User: The target is a RinA family phage transcriptional regulator from Lactobacillales.

Target sequence: MADNIDHLLTDYFTGKLDVDIKMRKLELSYHSNDDENIGGGRMQNNVVRGAEITMQKLDDDYMLMRLTYIKEVIGMMFDTQTETVQKIIQERYGRKKSWLAVSMIVHIDERSARERRDEFKALIKSPLEAV

Starting minibinder: MERELRHLSRLIDAAAKEPHPPLAILLIRLLMGHAEYLKRRAEVLIRRTGGEARREAIRARREAIASGRRLRVLLREAKRRLAAQ

Predicted complex (target, then binder):
Amino acid sequence: MADNIDHLLTDYFTGKLDVDIKMRKLELSYHSNDDENIGGGRMQNNVVRGAEITMQKLDDDYMLMRLTYIKEVIGMMFDTQTETVQKIIQERYGRKKSWLAVSMIVHIDERSARERRDEFKALIKSPLEAV
Amino acid sequence: MERELRHLSRLIDAAAKEPHPPLAILLIRLLMGHAEYLKRRAEVLIRRTGGEARREAIRARREAIASGRRLRVLLREAKRRLAAQ
């Protein structure tokens, strides 16, 4: 059964998370429309419209922080794992291999491969549930 | 905003108990960003609303600031734990 942690691992290992982070960074660098800045430096009376833009930028900034945190936690904990466990995780989530295929690649029976994957999920569960 | 601040408070408590210093530091920095986000969001609401909504936003801002102060203490503690390794 797939859960939120499985979804995050899939995003990490397929590269989707990196794409999402990059896209969010580009969106944050987008310049305001000239229509939103009516008048010169003394004409800063678009407080309501500026406040809506500010809230959108605040939401986008926080979303980028969350995505970056997820990437850092998964990367840090993944790097602590043995080469065998790393291969299990990469093949299962990055290449979406069946457990049979994973077991053949790493030469470990399906039950044992799933157990090692479950141990890794347990390691990252608490910090990733914060987001 | 009350629900969001209660959730933040629970996560701050969890961060204080995280035994692995590098992970604690990552979590604390995320929560500092969350507290700053809530503070600034409350500031927008204070400017845009009146009455009870405005008073609620003022209380939310105060609580977010308090959370940020607590997180800065926790960050220093987590960094000390890391340095002791």

Advisor: All structures here are computer models, and the effects on binding are predicted from them rather than measured.

User: With the starting design as the reference, what does G33M do?

Advisor: G33, in the binder's second helix, only grazes target Y62 and M65. Methionine is strongly disfavored by the calculation. The variant has no reliable placement on the target, so its contacts are unknown. Possibly the helices lie too close here to admit a long side chain.

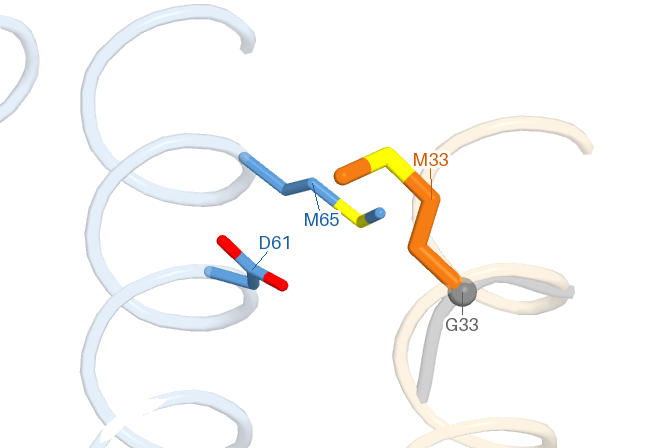
G33M laid onto the reference pose near target D61 and M65, with the old residue gray, the new one orange and target residues blue. Throughout, dashed lines are the polar contacts of just the one model drawn; the description keeps to bonds found in a majority of the models.

User: What about L27T?

Advisor: Binder L27, on the same helix, rests against target Y69. Predicted binding is much stronger, and this variant becomes the reference. Threonine still packs against Y69 and adds a hydrogen bond to it, a plausible source of the gain. Elsewhere, binder L30 picks up target A130, and binder L45 reaches target M55.

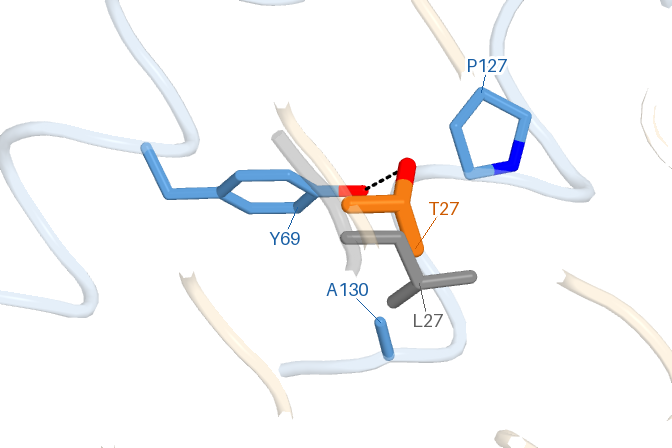
L27T with target Y69, P127 and A130.

User: How does L30I compare?

Advisor: Binder L30, a turn further along, touches target M65, R66, Y69 and A130. The calculation disfavors the change. Isoleucine keeps M65 and Y69 but trades the other two for target V131, while binder T27 stops packing against Y69. Branching next to the backbone may disturb the local fit.

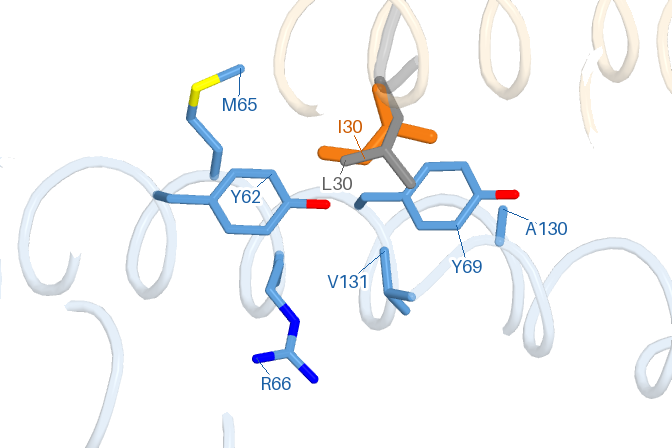
L30I among target M65, R66, Y69, A130 and V131.

User: And Y37F?

Advisor: Y37 on the binder's second helix lies against target L58, D59 and Y62 and hydrogen bonds to D59. Predicted binding is much weaker. Phenylalanine retains L58 and Y62 but loses D59, which suggests that the bond from the tyrosine hydroxyl to that acidic residue matters a great deal.

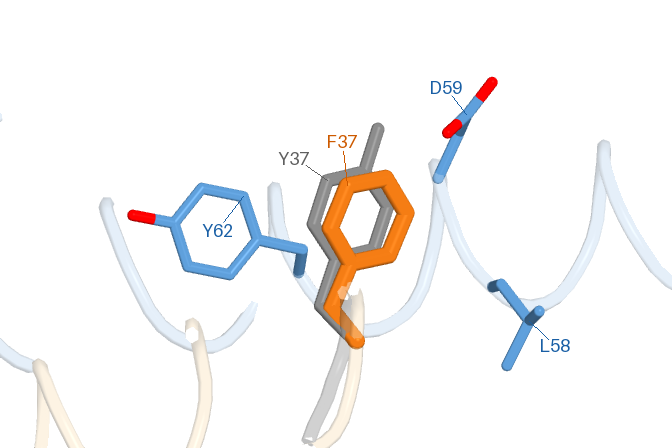
Y37F beside target L58, D59 and Y62.

User: What happens with L31T and H34Y together?

Advisor: On the binder's second helix, L31 only brushes target A130, while H34 packs against target Y62 and hydrogen bonds to it. Predicted binding is about the same, so the reference stays. Binder T31 has no lasting contact, and Y34 keeps the packing without the bond. Other contacts shift: binder H7 gains a hydrogen bond to the target A130 backbone, for example, while binder T27 loses its packing. Gains and losses may cancel.

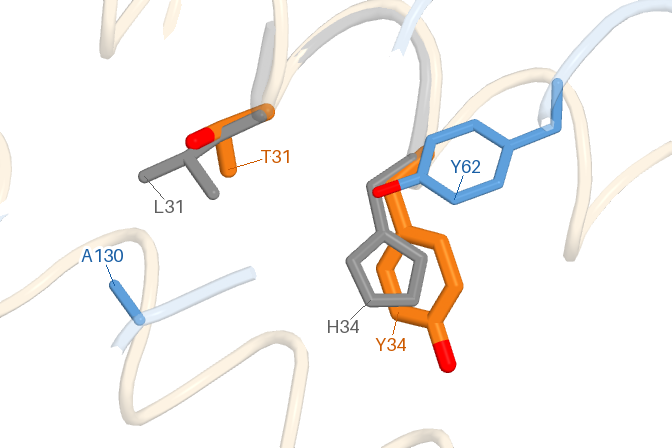
H34Y and L31T with target Y62 and A130.

User: What does L23V do?

Advisor: L23, near the start of the binder's second helix, contacts target M76 and P127. Valine is heavily disfavored by the calculation. It holds only P127, and binder T27 no longer packs against target Y69. The shorter side chain probably cannot span this nonpolar patch.

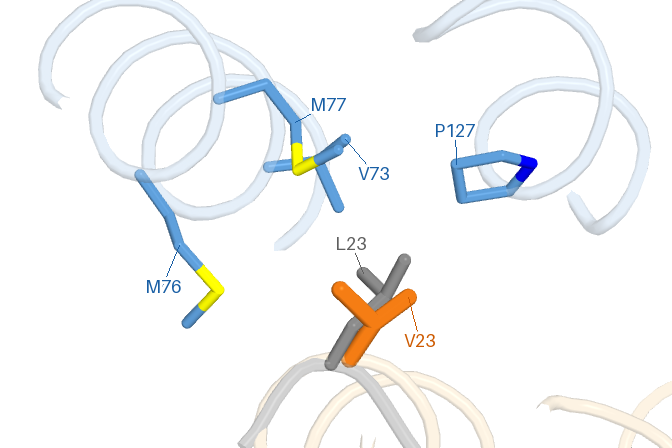
L23V facing target V73, M76, M77 and P127.

User: How about L23F with V44F?

Advisor: Binder L23 touches target M76 and P127, and binder V44, far along the same helix, touches target M55. The pair makes predicted binding much weaker. Binder F23 adds target V73 and M77, and F44 stays on M55, though binder L45 loses its contact there. The rings may fit poorly despite touching more, but neither change can be blamed alone.

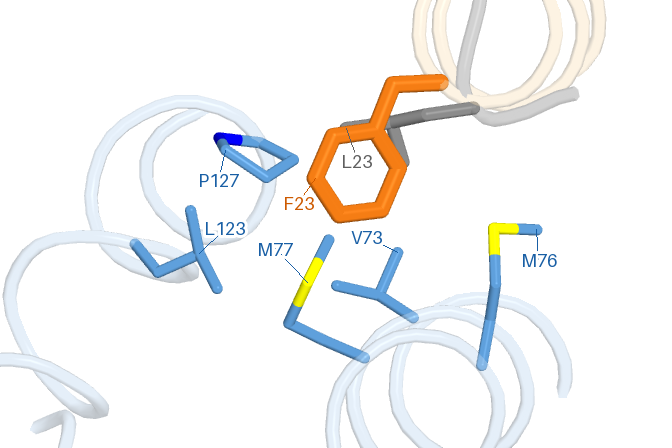
L23F with target V73, M76, M77, L123 and P127.

User: What is the effect of R40H?

Advisor: R40 on the binder's second helix leans on target L58. The calculation strongly disfavors histidine. It still touches L58, and the only contact lost is between binder L45 and target M55, so the contacts do not readily explain a drop this large.

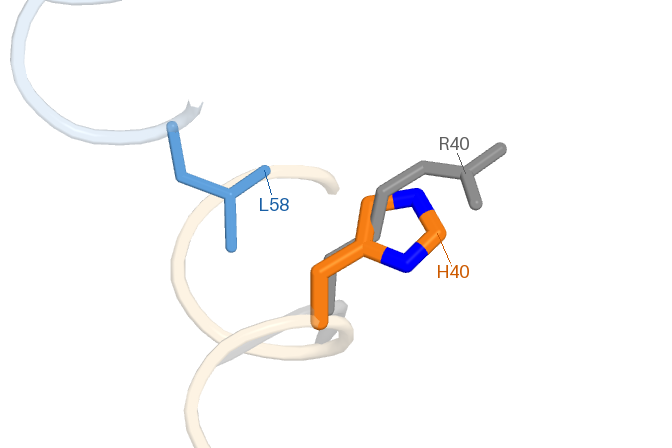
R40H next to target L58.

User: And L26Y?

Advisor: L26 on the binder's second helix nestles among target Y69, E72 and V73. Predicted binding is far weaker. No trustworthy arrangement of the complex emerges, so the reason is a guess: a space suited to leucine may not accept a larger, rigid ring with a polar tip.

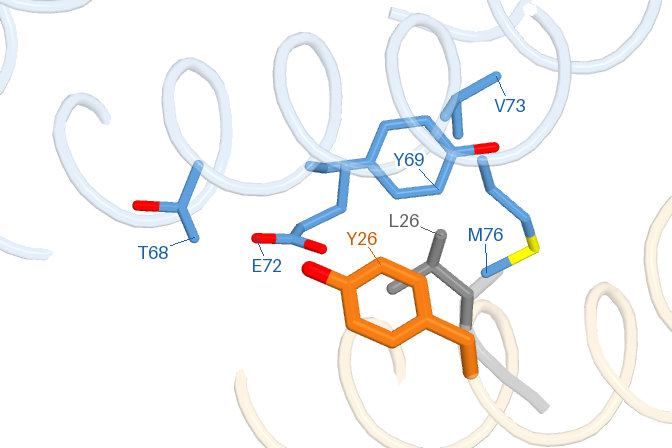
L26Y near target Y69, E72, V73 and M76.

User: What does R48V do?

Advisor: R48, late in the binder's second helix, contacts target A51. Valine is favored by the calculation and joins L27T in the reference. It only skims target V47 and A51, but binder R41 now forms a salt bridge with target D59. The benefit may be indirect, with removal of the long arginine letting the helix settle differently.

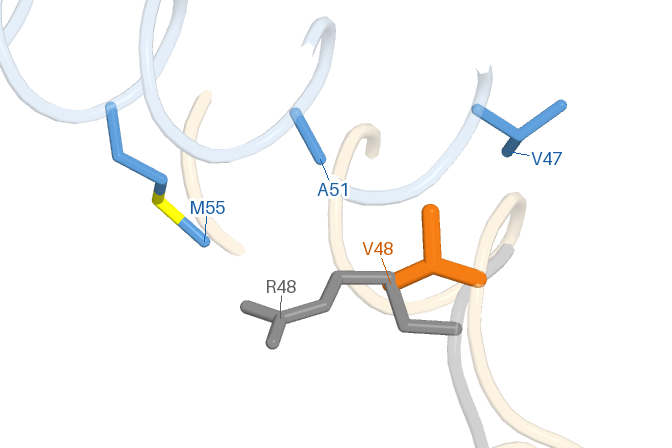
R48V with target V47, A51 and M55.

User: How does L30V fare?

Advisor: Binder L30 still meets target M65, R66, Y69 and A130. Predicted binding is essentially unchanged, and leucine stays. Valine touches target M65, Y69 and V131, just as the disfavored isoleucine does. Neither those contacts nor branching alone, then, explains the isoleucine result, though the two are compared with different references.

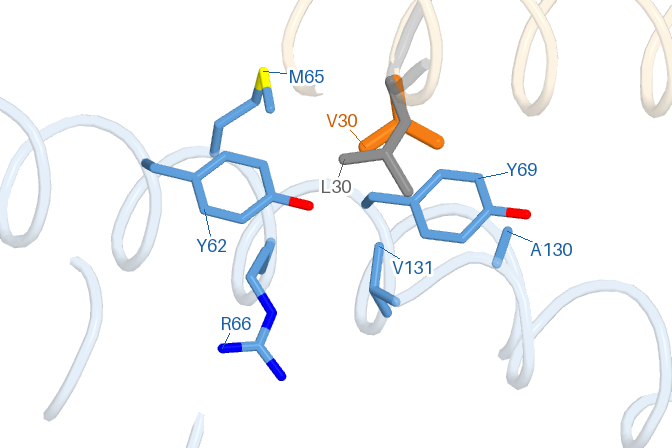
L30V among target M65, R66, Y69, A130 and V131.

User: What about L23M?

Advisor: In the current reference, binder L23 packs only against target P127. The calculation has no real preference, so the change is not kept. Methionine reaches target V73, M76 and M77 as well as P127. A flexible nonpolar chain seems acceptable here, although its wider contact brings no predicted gain.

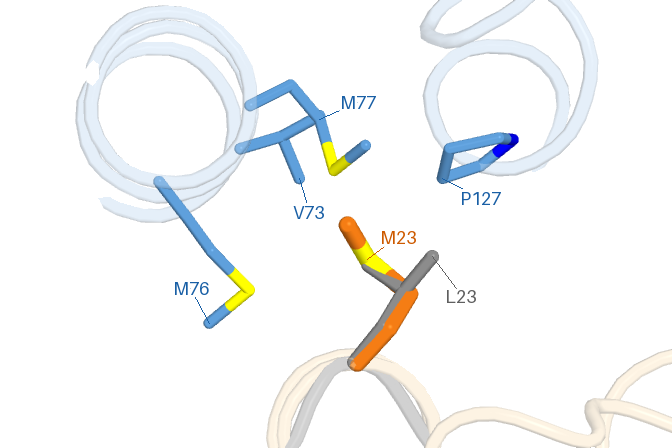
L23M facing target V73, M76, M77 and P127.

User: And L30D combined with V48I?

Advisor: Binder L30 sits against target M65, R66, Y69 and A130, while binder V48 lightly touches target V47 and A51. This variant is strongly disfavored by the calculation and cannot be positioned with confidence. Burying a charged aspartate in a largely nonpolar site is the likelier cause, but the two changes are not separated.

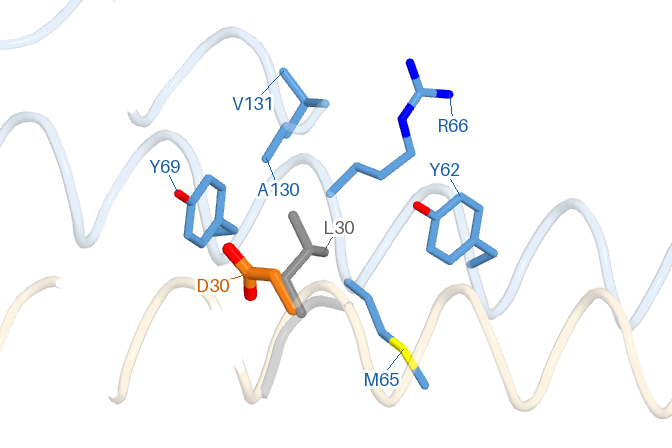
L30D laid onto the reference pose near target M65, R66, Y69 and A130.

User: What does L23K do?

Advisor: Binder L23 again starts with target P127 as its partner. Predicted binding is weaker with lysine. It leaves P127, touches target M77 and hydrogen bonds to the backbone of target L123, while binder T27 loses its packing against target Y69. The new bond probably does not repay the lost packing and the cost of a charge among nonpolar residues.

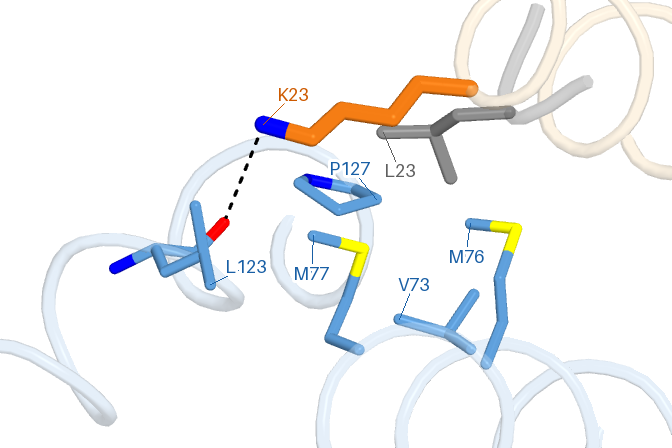
L23K with target M77, L123 and P127.

User: How about R47H?

Advisor: R47 on the binder's second helix makes only glancing contact with target T54. Predicted binding hardly moves, and the reference stands. Histidine has a similarly faint contact with target V47, so this position seems to lie at the margin of the interface.

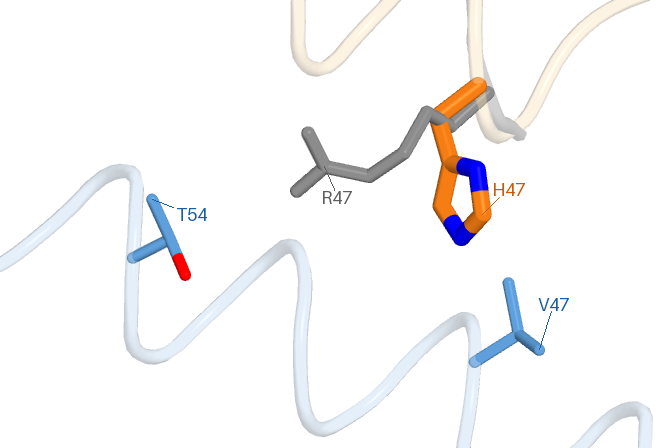
Binder R47H near target V47 and T54.

User: What happens with L11S and L30F?

Advisor: L11, on the binder's first helix, touches target A130, and binder L30 touches target M65, R66, Y69 and A130. The calculation favors the pair, and both changes enter the reference. Serine keeps A130, while phenylalanine retains all of leucine's partners and adds target Y62 and V131. Binder H7 also gains hydrogen bonds to the backbone of target E129 and A130, and binder H20, in a loop, meets target M77. The ring may fill the site better, and the small serine may let the first helix approach, but the credit cannot be divided.

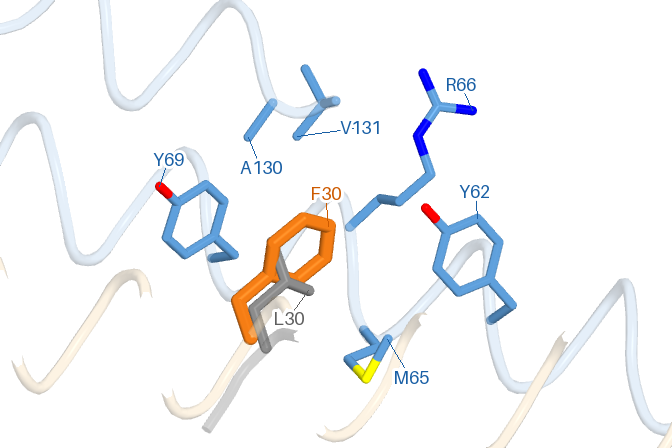
L30F among target Y62, M65, R66, Y69, A130 and V131.

User: What about L23F with V44W?

Advisor: Binder L23 now contacts target V73, M76, M77 and P127, and binder V44 contacts target A51, T54 and M55. Predicted binding is weaker. Phenylalanine keeps only M76 and M77, while tryptophan loses T54 but hydrogen bonds to the A51 backbone. Binder Y37 gains target M55, yet the binder loses the R41 salt bridge, the H20 contact and the bond from H7 to target A130. Both variants with rings at these two positions are disfavored, suggesting too much bulk at one or both.

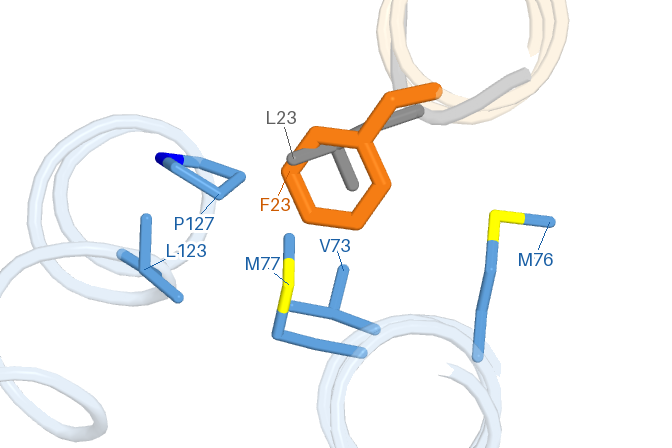
L23F beside target V73, M76, M77 and P127.

User: And H7E with P22R?

Advisor: H7, on the binder's first helix, bonds to the backbone of target E129 and A130 and rests against A130. Binder P22, early in the second helix, touches target M76. Predicted binding is about level, so neither change is kept. Arginine maintains the M76 contact, while glutamate finds no steady partner. Either the histidine's bonds contribute little or the arginine offsets their loss.

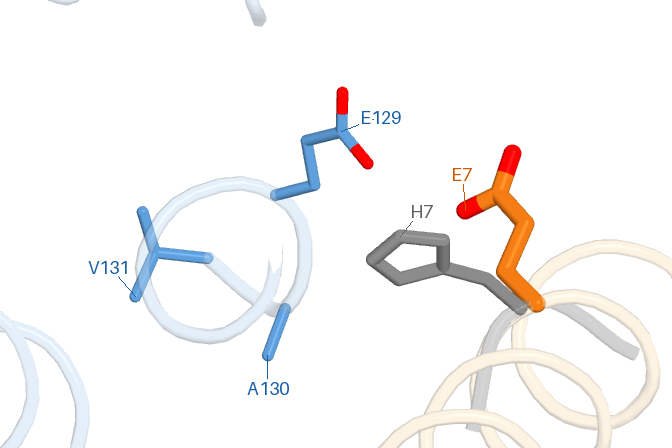
H7E near target E129, A130 and V131.

User: Which design comes out best overall?

Advisor: The one carrying L11S, L27T, L30F and R48V. Its predicted binding is much stronger than that of the start, and its interface is modelled with confidence.

Final sequence: MERELRHLSRSIDAAAKEPHPPLAILTIRFLMGHAEYLKRRAEVLIRVTGGEARREAIRARREAIASGRRLRVLLREAKRRLAAQ

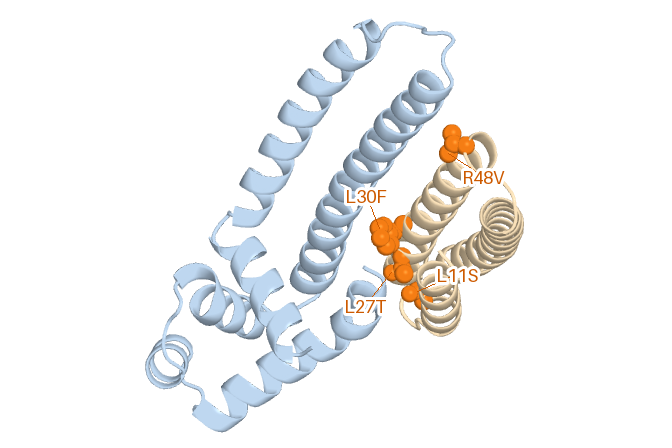
The whole final complex, with the target pale blue, the binder pale orange and the side chains that differ from the start as orange spheres.

User: What does this target want from a binder?

Advisor: The predictions favor a long helix laid along a mostly nonpolar surface, with a few well placed polar contacts. At one end, binder L23 and L26 cover the patch around target V73 and M76, with methionine tolerated at 23. In the middle, binder T27 hydrogen bonds to target Y69, and position 30 suits a hydrophobic side chain, with phenylalanine alongside S11 doing best. Binder position 33 is better left as glycine than filled with methionine.

Further along, the calculation prefers binder Y37 with its hydroxyl on target D59, and binder R40 against target L58. Valine is preferred to arginine at binder position 48, and comes with a salt bridge from binder R41 to target D59.

On the binder, the predictions argue against valine or lysine at 23, tyrosine at 26, isoleucine at 30, phenylalanine at 37 and histidine at 40. They also disfavor aromatic rings at 23 and 44 together, and probably a negative charge at 30.